The surface this binder covers is a mostly nonpolar helix, flanked by strands that contribute aromatic side chains and an arginine. It belongs to a PD(D/E)XK endonuclease domain-containing protein from Heliobacteriaceae, and the 72-residue minibinder lays its second and third helices across it.

Target sequence: MASIRSLGDAREVMVAGFLLLAGYNVSKPLSGASKYDLIVEKNGVCIKVQVKNLKRDPEYKNSPTPVYNLEVSSTNIETGKQVAYKPSEVDVIIGYNVEERCFVAVPLADFDGKTSGVVHSRDGLRSNYFHSWSALEEFVNNALSRKA

Starting binder: DEDDEELEEELEEVLEKGSKVFSELGGDGKLKDLFDMFVEKYISDDDLSAKEKMALVIMFISNMAFMAKAQQ

Predicted complex (target, then binder):
């Protein structure tokens, strides 16, 4: 009934907790109209964050190091098609795998308009974002530099 | 039945432990508030079975404790 949605909501709350531990403030929009799940803030800089399930990529099931896939799109209700997030809608995508206890935080721009992308846990595409909040720190630092 | 009653008792014990863990993590009470909101919103939900609630609570507590330790 609502259990799948409840699990997705719980993932968002877990990620919010991780961000609080990392020293960020976290807010959630009152309405569901926005394309982001959370507003993440540090030093006055607000970041639009979408939280996604981070899943093992089935095409890499035999890889010696884990490889994941991250969806960076929403489903158009009327057409059923995947629509990539626009830069105006989301700044950073955070994927979290609850079972493996791992996360990734990737700037939306890194996906270059695609609807999904691969994340290597080590020595590969987007591995510099794996288990790192650097995407958020870089966003904050860049925004503060522009204001200075 | 008897299994459900036992799970509900275990759930209450896990919630008490979780409340203490989140209180001790710090954040000026923000993490304790987050745990309380999680419990109110998702664990009090009548749409979930006691087994599903237990899995979510254990998952939340263990993931938070793991991430807190990883950041030390």
């Amino acid at each position: 009934m609502a259990s799948i949605r409840s699990l997705g909501d719980a993932r968002e709350v877990m990620v919010a907790g991780f961000l609080l531990l990392a020293g960020y403030n976290v807010s959630k929009p009152l309405s569901g109209a926005s394309k982001y799940d959370l507003i993440v803030e540090k030093n006055g800089v607000c970041i639009k964050v979408q939280v996604k399930n981070l899943k093992r990529d089935p095409e890499y099931k035999n890889s010696p190091t884990p490889v994941y896939n991250l969806e960076v799109s929403s489903t158009n209700i009327e057409t059923g098609k995947q629509v990539a997030y626009k830069p105006s809608e989301v700044d950073v995508i955070i994927g979290y795998n609850v079972e493996e206890r791992c996360f990734v935080a990737v700037p939306l721009a890194d996906f270059d308009g695609k609807t999904s992308g691969v994340v290597h846990s080590r020595d590969g595409l987007r591995s510099n974002y794996f288990h790192s909040w650097s995407a958020l720190e870089e966003f904050v630092n860049n925004a503060l530099s522009r204001k200075a | 039945d008897e299994d459900d009653e036992e799970l509900e008792e275990e759930l209450e014990e896990v919630l008490e432990k979780g409340s203490k863990v989140f209180s001790e993590l710090g954040g000026d009470g923000k993490l304790k508030d987050l745990f309380d909101m999680f419990v109110e919103k998702y664990i009090s939900d009548d749409d979930l079975s006691a087994k599903e609630k237990m899995a979510l609570v254990i998952m939340f507590i263990s993931n938070m404790a793991f991430m807190a330790k990883a950041q030390q």

At the outset, the binder's helix 2 follows the target helix from D9 to L21, while helix 3 bridges that helix and the target's Y96, R101 and F103. All structures and effects on binding here come from a prediction model, and none from a laboratory test. Each step makes one or more replacements in the running best, initially the starting binder.

## Step 1: L31R

Is the L31R variant predicted to bind worse than the running best? Yes, far worse. L31, in helix 2, rests against target G17, L20 and L21, and with arginine there the binder cannot be reliably placed. This nonpolar patch probably has no way to satisfy a buried charge.

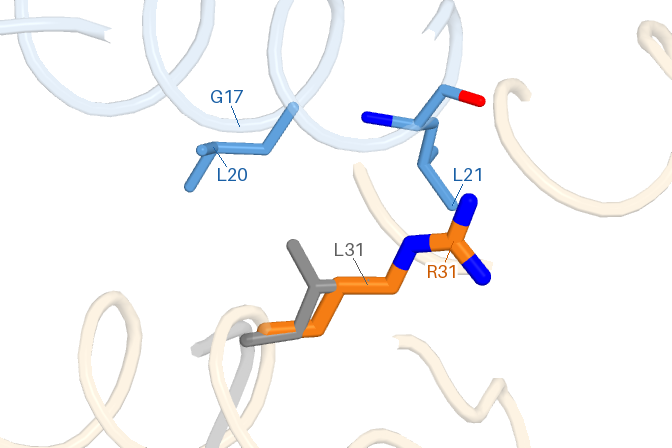
L31R, laid onto the earlier design's pose, with the old side chain gray, the new one orange and target G17, L20 and L21 blue. Each close-up shows one of several predicted models, with close polar atoms joined by dashes; the text follows the consensus of the predictions, so the two can differ.

## Step 2: M64L

Does M64L make the modelled association less stable? Yes, it does. M64, in helix 3, covers target G17, F18 and L21, whereas the leucine variant finds no dependable position. Both side chains are hydrophobic, so shape is the likelier problem.

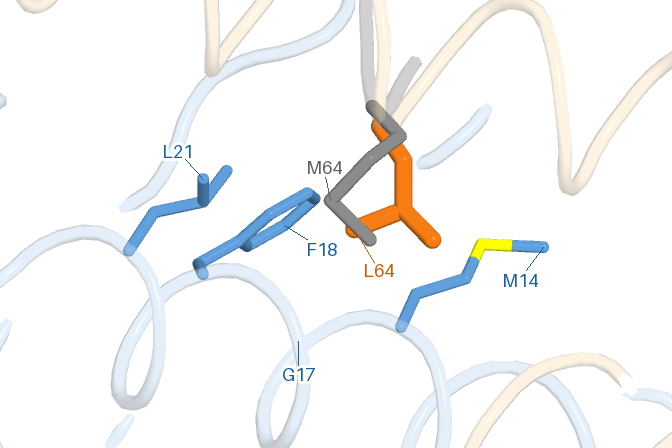
M64L beside target M14, G17, F18 and L21.

## Step 3: A55E and V57L

Does the A55E, V57L variant retain less predicted affinity? No, it holds more, and becomes the running best. A55 has no lasting contact, but E55 lies against target M1 and hydrogen bonds to the backbone of M1 and A2. Binder M67 also gains target Y96. Position 57 stays off the interface, making glutamate the plausible contributor, though neither replacement is tested alone.

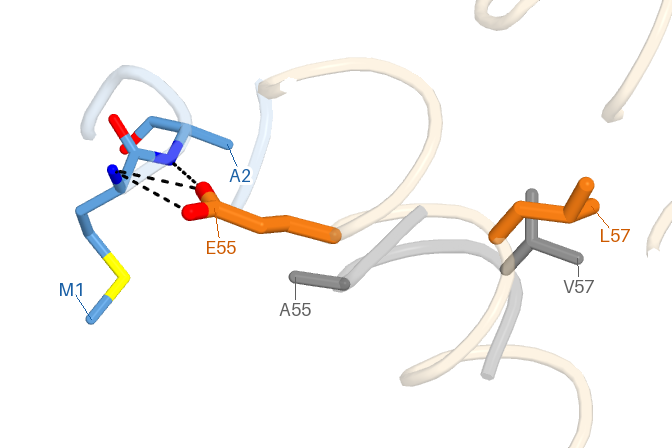
A55E and V57L, with target M1 and A2.

## Step 4: E55F and F66M

Does the E55F, F66M variant outperform the running best in predicted binding? No, it underperforms. F55 gives up the glutamate's hydrogen bonds and only grazes target L7, while M66 keeps the contact with target R101. Binder M59 also loses target L7 and M14, and packing gained elsewhere apparently fails to compensate.

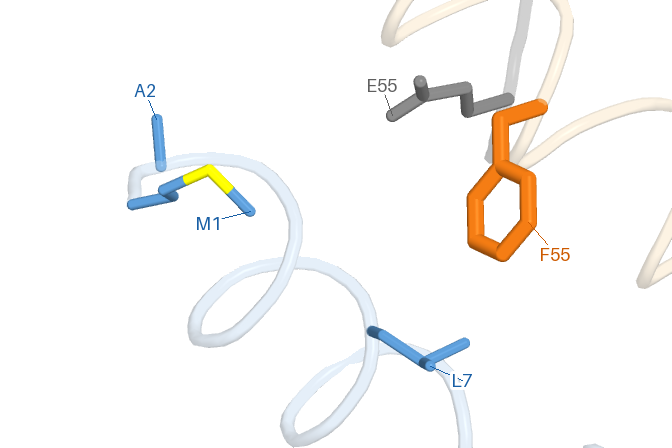
E55F near target M1, A2 and L7.

## Step 5: F38Y

Is the F38Y variant expected to bind worse? No, far better, and it is carried forward. Both rings, in helix 2, sit on target A10 and V13, and binder L34 now reaches target A16. Tyrosine adds just a hydroxyl, with no hydrogen bond to the target in evidence, so the contacts hardly explain so large a gain.

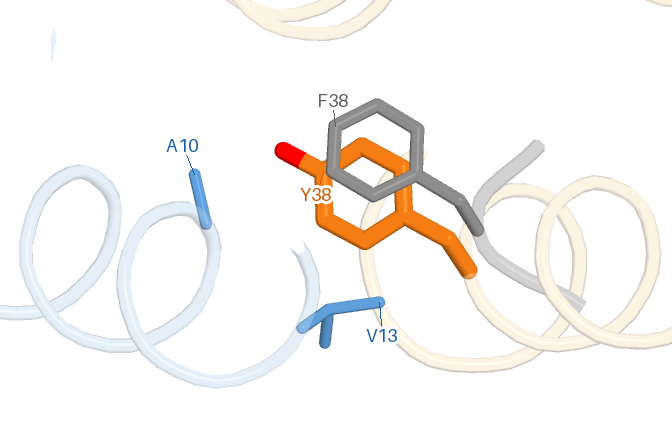
F38Y beside target A10 and V13.

## Step 6: L31N, L48R and M59Q

Do L31N, L48R and M59Q make the computed association less stable? Yes, much less. L31 normally covers target G17 and L21, M59 meets target L7, M14 and V98, and the loop residue L48 brushes target S6. The variant has no convincing binding mode, perhaps because two hydrophobic anchors turn polar at once.

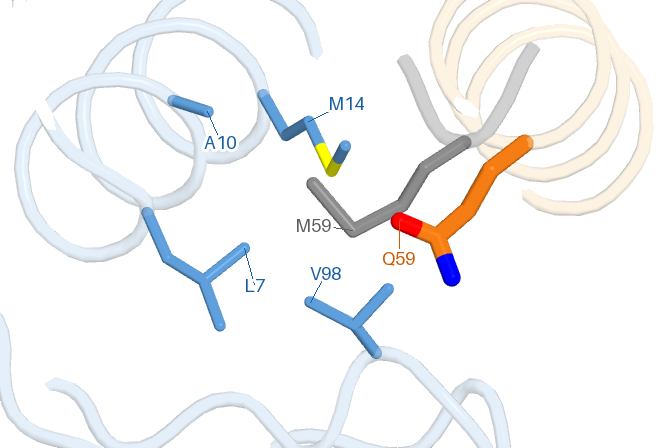
M59Q among target L7, A10, M14 and V98.

## Step 7: Q71M

Does the Q71M variant retain less predicted affinity? No, about the same, and the running best stands. Near the end of helix 3, Q71 skims target F18, L21, A22 and W133. Methionine settles more firmly against F18, L21 and A22, a sensible chemical match that brings no clear benefit alone.

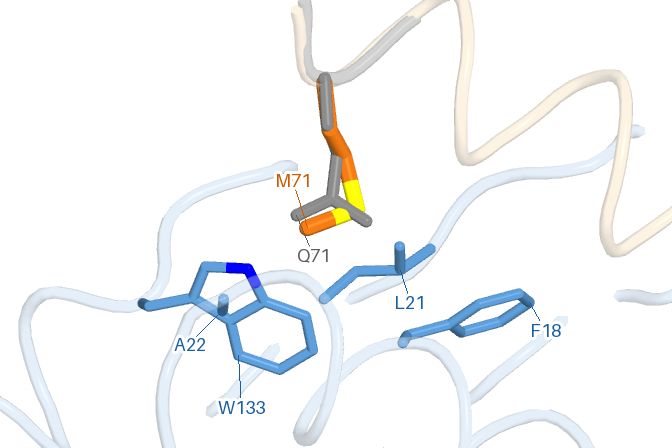
Q71M beside target F18, L21, A22 and W133.

## Step 8: G27V, S62E and Q71M

Does the G27V, S62E, Q71M variant outperform the running best in modelled binding? It does, and all three are kept. V27, in a loop, reaches target L20 and L21, where glycine made no consistent contact. E62 turns serine's hydrogen bond with target R101 into a salt bridge, and M71 engages target F18, L21, A22 and W133. Since Q71M alone is neutral, the gain seems to need at least one of its companions.

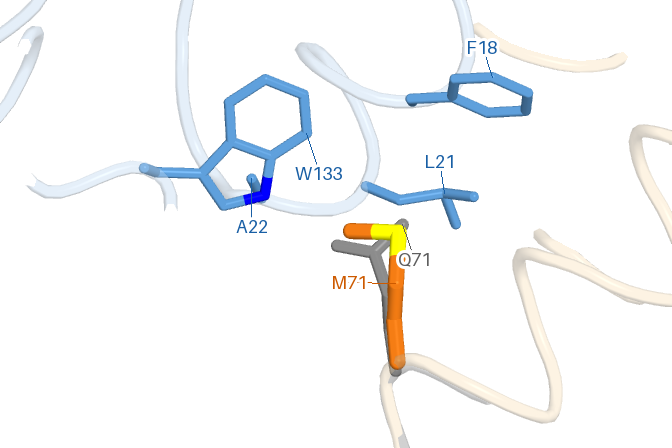
Q71M in the triple variant, with target F18, L21, A22 and W133.

## Step 9: L31Y, L48D and F60A

Is the L31Y, L48D, F60A variant predicted to bind worse? Yes, far worse, and its placement becomes uncertain. Tyrosine may crowd the spot L31 fills over target G17, L20 and L21, while alanine removes the ring covering target V13 and M14. L48 is peripheral, but its share cannot be separated out.

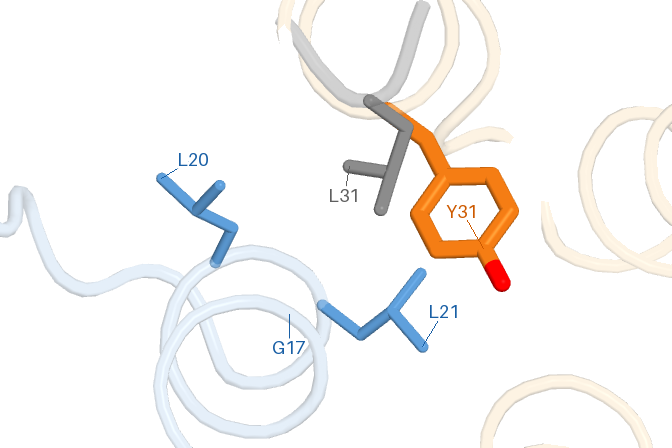
L31Y beside target G17, L20 and L21.

## Step 10: M54L and M64I

Do M54L and M64I make the modelled association less stable? No, stability is about the same, and neither is adopted. Position 54 stays clear of the target, and I64 covers target M14, G17 and F18 as methionine does. Elsewhere, gains and losses in packing appear to cancel.

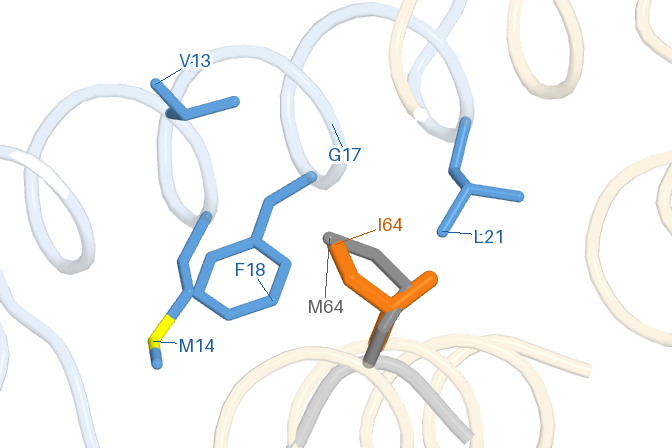
M64I with target V13, M14, G17, F18 and L21.

## Step 11: E52L and L56P

Does the E52L, L56P variant retain less predicted affinity? Yes, far less. L52 sits more snugly on target M1, but P56 keeps target A2 while losing S6, and binder M37, M59 and N63 all shed contacts. Proline lacks a backbone hydrogen bond donor and may distort helix 3, which could explain the scattered losses.

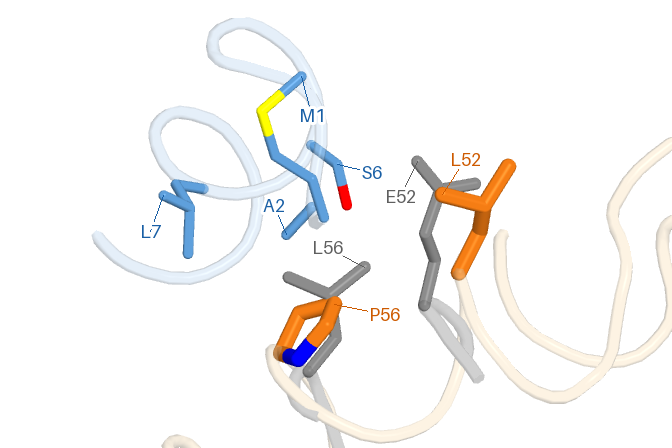
L56P and E52L near target M1, A2, S6 and L7.

## Step 12: M64I

Does M64I alone outperform the running best in computed binding? No, it is on par, so methionine stays. Isoleucine again covers target M14, G17 and F18, with the same shifts as in step 10, suggesting that M54L contributes little. Leucine fares worse here, which could reflect its different branching or the earlier design it is tested in.

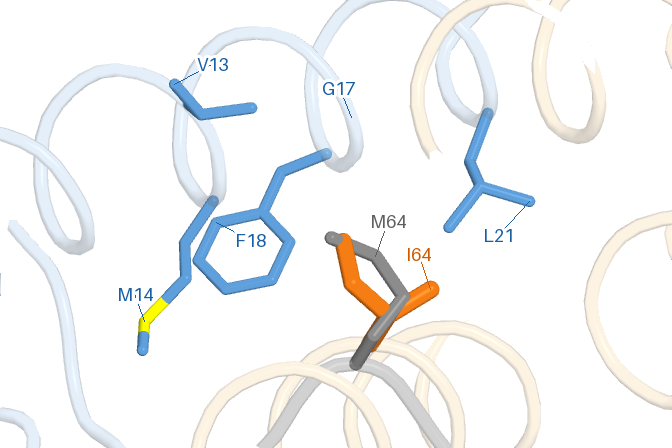
M64I alone, with target V13, M14, G17, F18 and L21.

## Step 13: E52M, E55M and M67T

Is the E52M, E55M, M67T variant expected to bind worse? Yes, by a wide margin. M67 spans target F18, Y96, R101 and F103, whereas the short, polar threonine reaches only F18. M52 gains packing on target M1 and A2, and position 55 remains marginal. Lost reach at 67 is the likeliest cause, though it is not isolated.

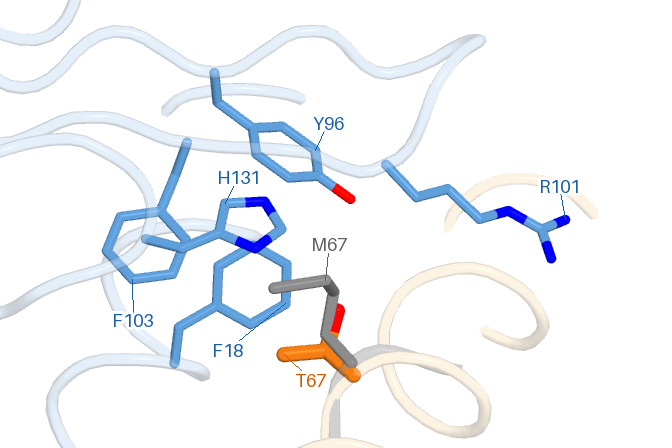
M67T with target F18, Y96, R101, F103 and H131.

## Step 14: L34F and L56I

Do L34F and L56I make the predicted association less stable? Yes, much less. F34 adds target L20 to V13 and A16, but I56 loses target S6, and binder M37, M67 and M71 give up contacts. The larger ring may wedge the surfaces apart, or isoleucine's branching may fit poorly.

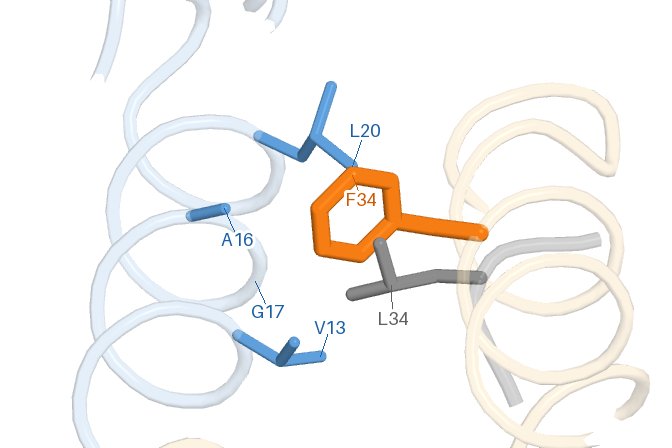
L34F beside target V13, A16, G17 and L20.

## Step 15: V27F and N63W

Does the V27F, N63W variant retain less modelled affinity? Yes, far less, and no trustworthy complex emerges. N63 nestles among target M14, Y96 and V98 and hydrogen bonds to Y96, while V27 rests on target L20 and L21. A bulky ring probably overfills one or both sites.

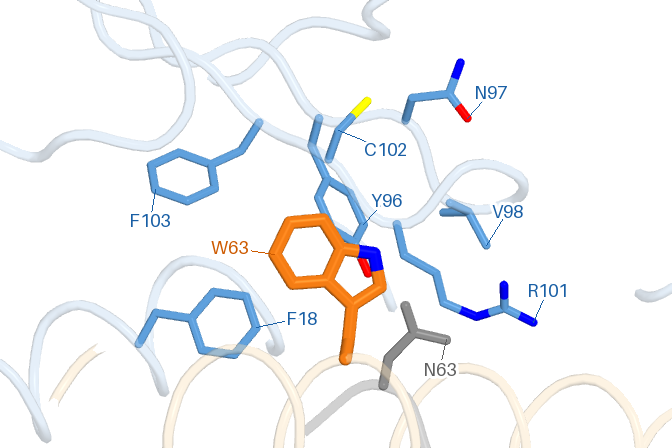
N63W with target F18, Y96, V98, R101 and F103.

## Step 16: Y38G, E55Y and N63W

Does the Y38G, E55Y, N63W variant outperform the running best in predicted binding? No, it falls far short, with no well-defined bound position. Glycine removes the ring on target A10 and V13 and may loosen helix 2, while tryptophan again displaces the partner of target Y96. Either seems a likelier cause than changing E55, by now only lightly in contact.

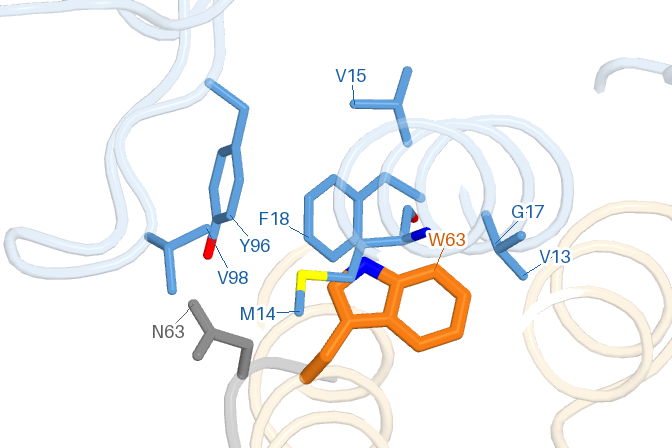
N63W, laid onto the earlier design's pose, with target M14, F18, Y96 and V98.

## Step 17: E52D and M59L

Is the E52D, M59L variant predicted to bind worse? No, it is about equivalent, and the running best is unchanged. Where E52 grazes target M1, D52 hydrogen bonds to the backbone of M1 and A2. L59 keeps target M14 and V98 but loses L7, which binder L56 picks up. Another hydrophobic residue thus seems acceptable at 59.

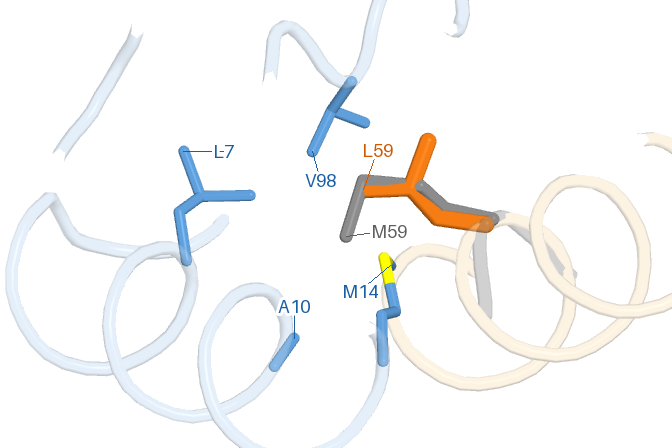
M59L among target L7, A10, M14 and V98.

## Step 18: V27F and N63R

Do V27F and N63R make the computed association less stable? Yes, far less. F27 keeps target L21 but loses L20. R63 trades the hydrogen bond with target Y96 for one to the V98 backbone and brings its positive charge close to target R101, while binder M67 loses Y96 and R101. Repulsion and crowding are plausible causes, though V27F may share the blame.

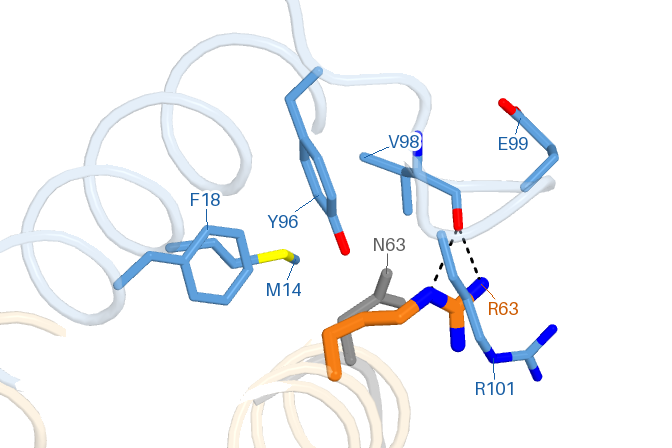
N63R with target M14, F18, Y96, V98, E99 and R101.

## Step 19: E52D and A65S

Does the E52D, A65S variant retain less predicted affinity? No, about the same, and it is not kept. D52 tightens a faint contact with target M1 and bonds to its backbone, position 65 stays off the interface, and binder N63 loses target V98. As in step 17, extra bonding from position 52 brings no evident net gain.

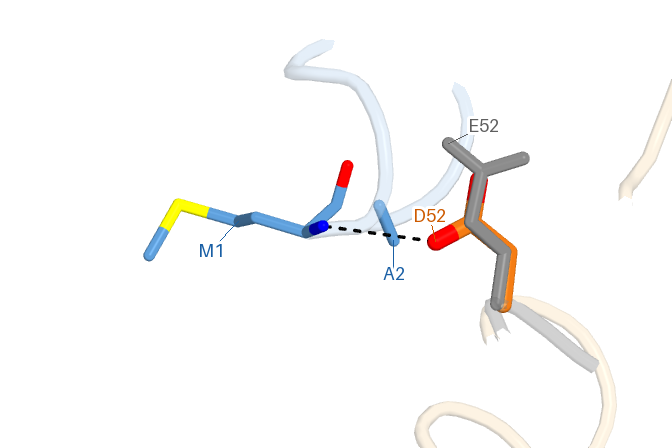
E52D near target M1 and A2.

## What this target wants

The overall best is the design from step 8, carrying G27V, F38Y, A55E, V57L, S62E and Q71M. It has a confidently modelled interface and is predicted to bind far better than the start.

Final binder: DEDDEELEEELEEVLEKGSKVFSELGVDGKLKDLFDMYVEKYISDDDLSAKEKMELLIMFIENMAFMAKAMQ

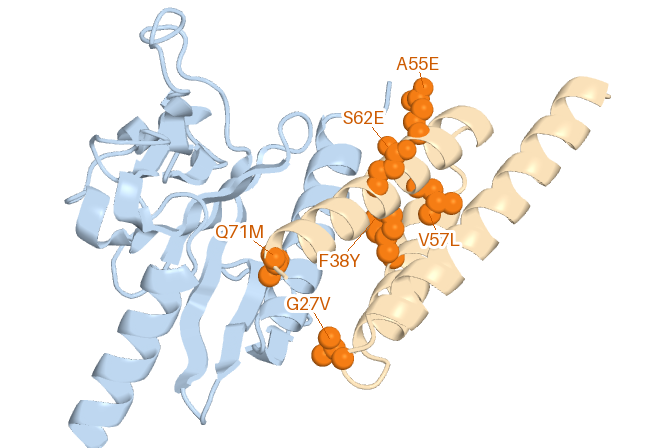
The final complex, with the target pale blue, the binder pale orange and side chains that differ from the start as orange spheres.

The predictions favor closely fitted hydrophobic side chains along the target helix: binder L31 and L34, a ring at 60, methionine or leucine at 59, and methionine or isoleucine at 64. Tyrosine at 38, over target A10 and V13, gives the only gain traced to a single replacement.

Toward the target's strands, they favor a compact N63 bonding to target Y96 and a long M67 reaching across the aromatic residues. At the edges, binder V27, E62 and M71 help as a group, pairing nonpolar packing with a negative charge opposite target R101. Binder E55 and L57 help as a pair.

They disfavor arginine at binder position 31 and, at least in the starting design, leucine at 64. Combined replacements also warn against polar residues at the hydrophobic anchors, bulk at 27, 34 or 63, small residues at 38, 60 or 67, and proline or isoleucine at 56.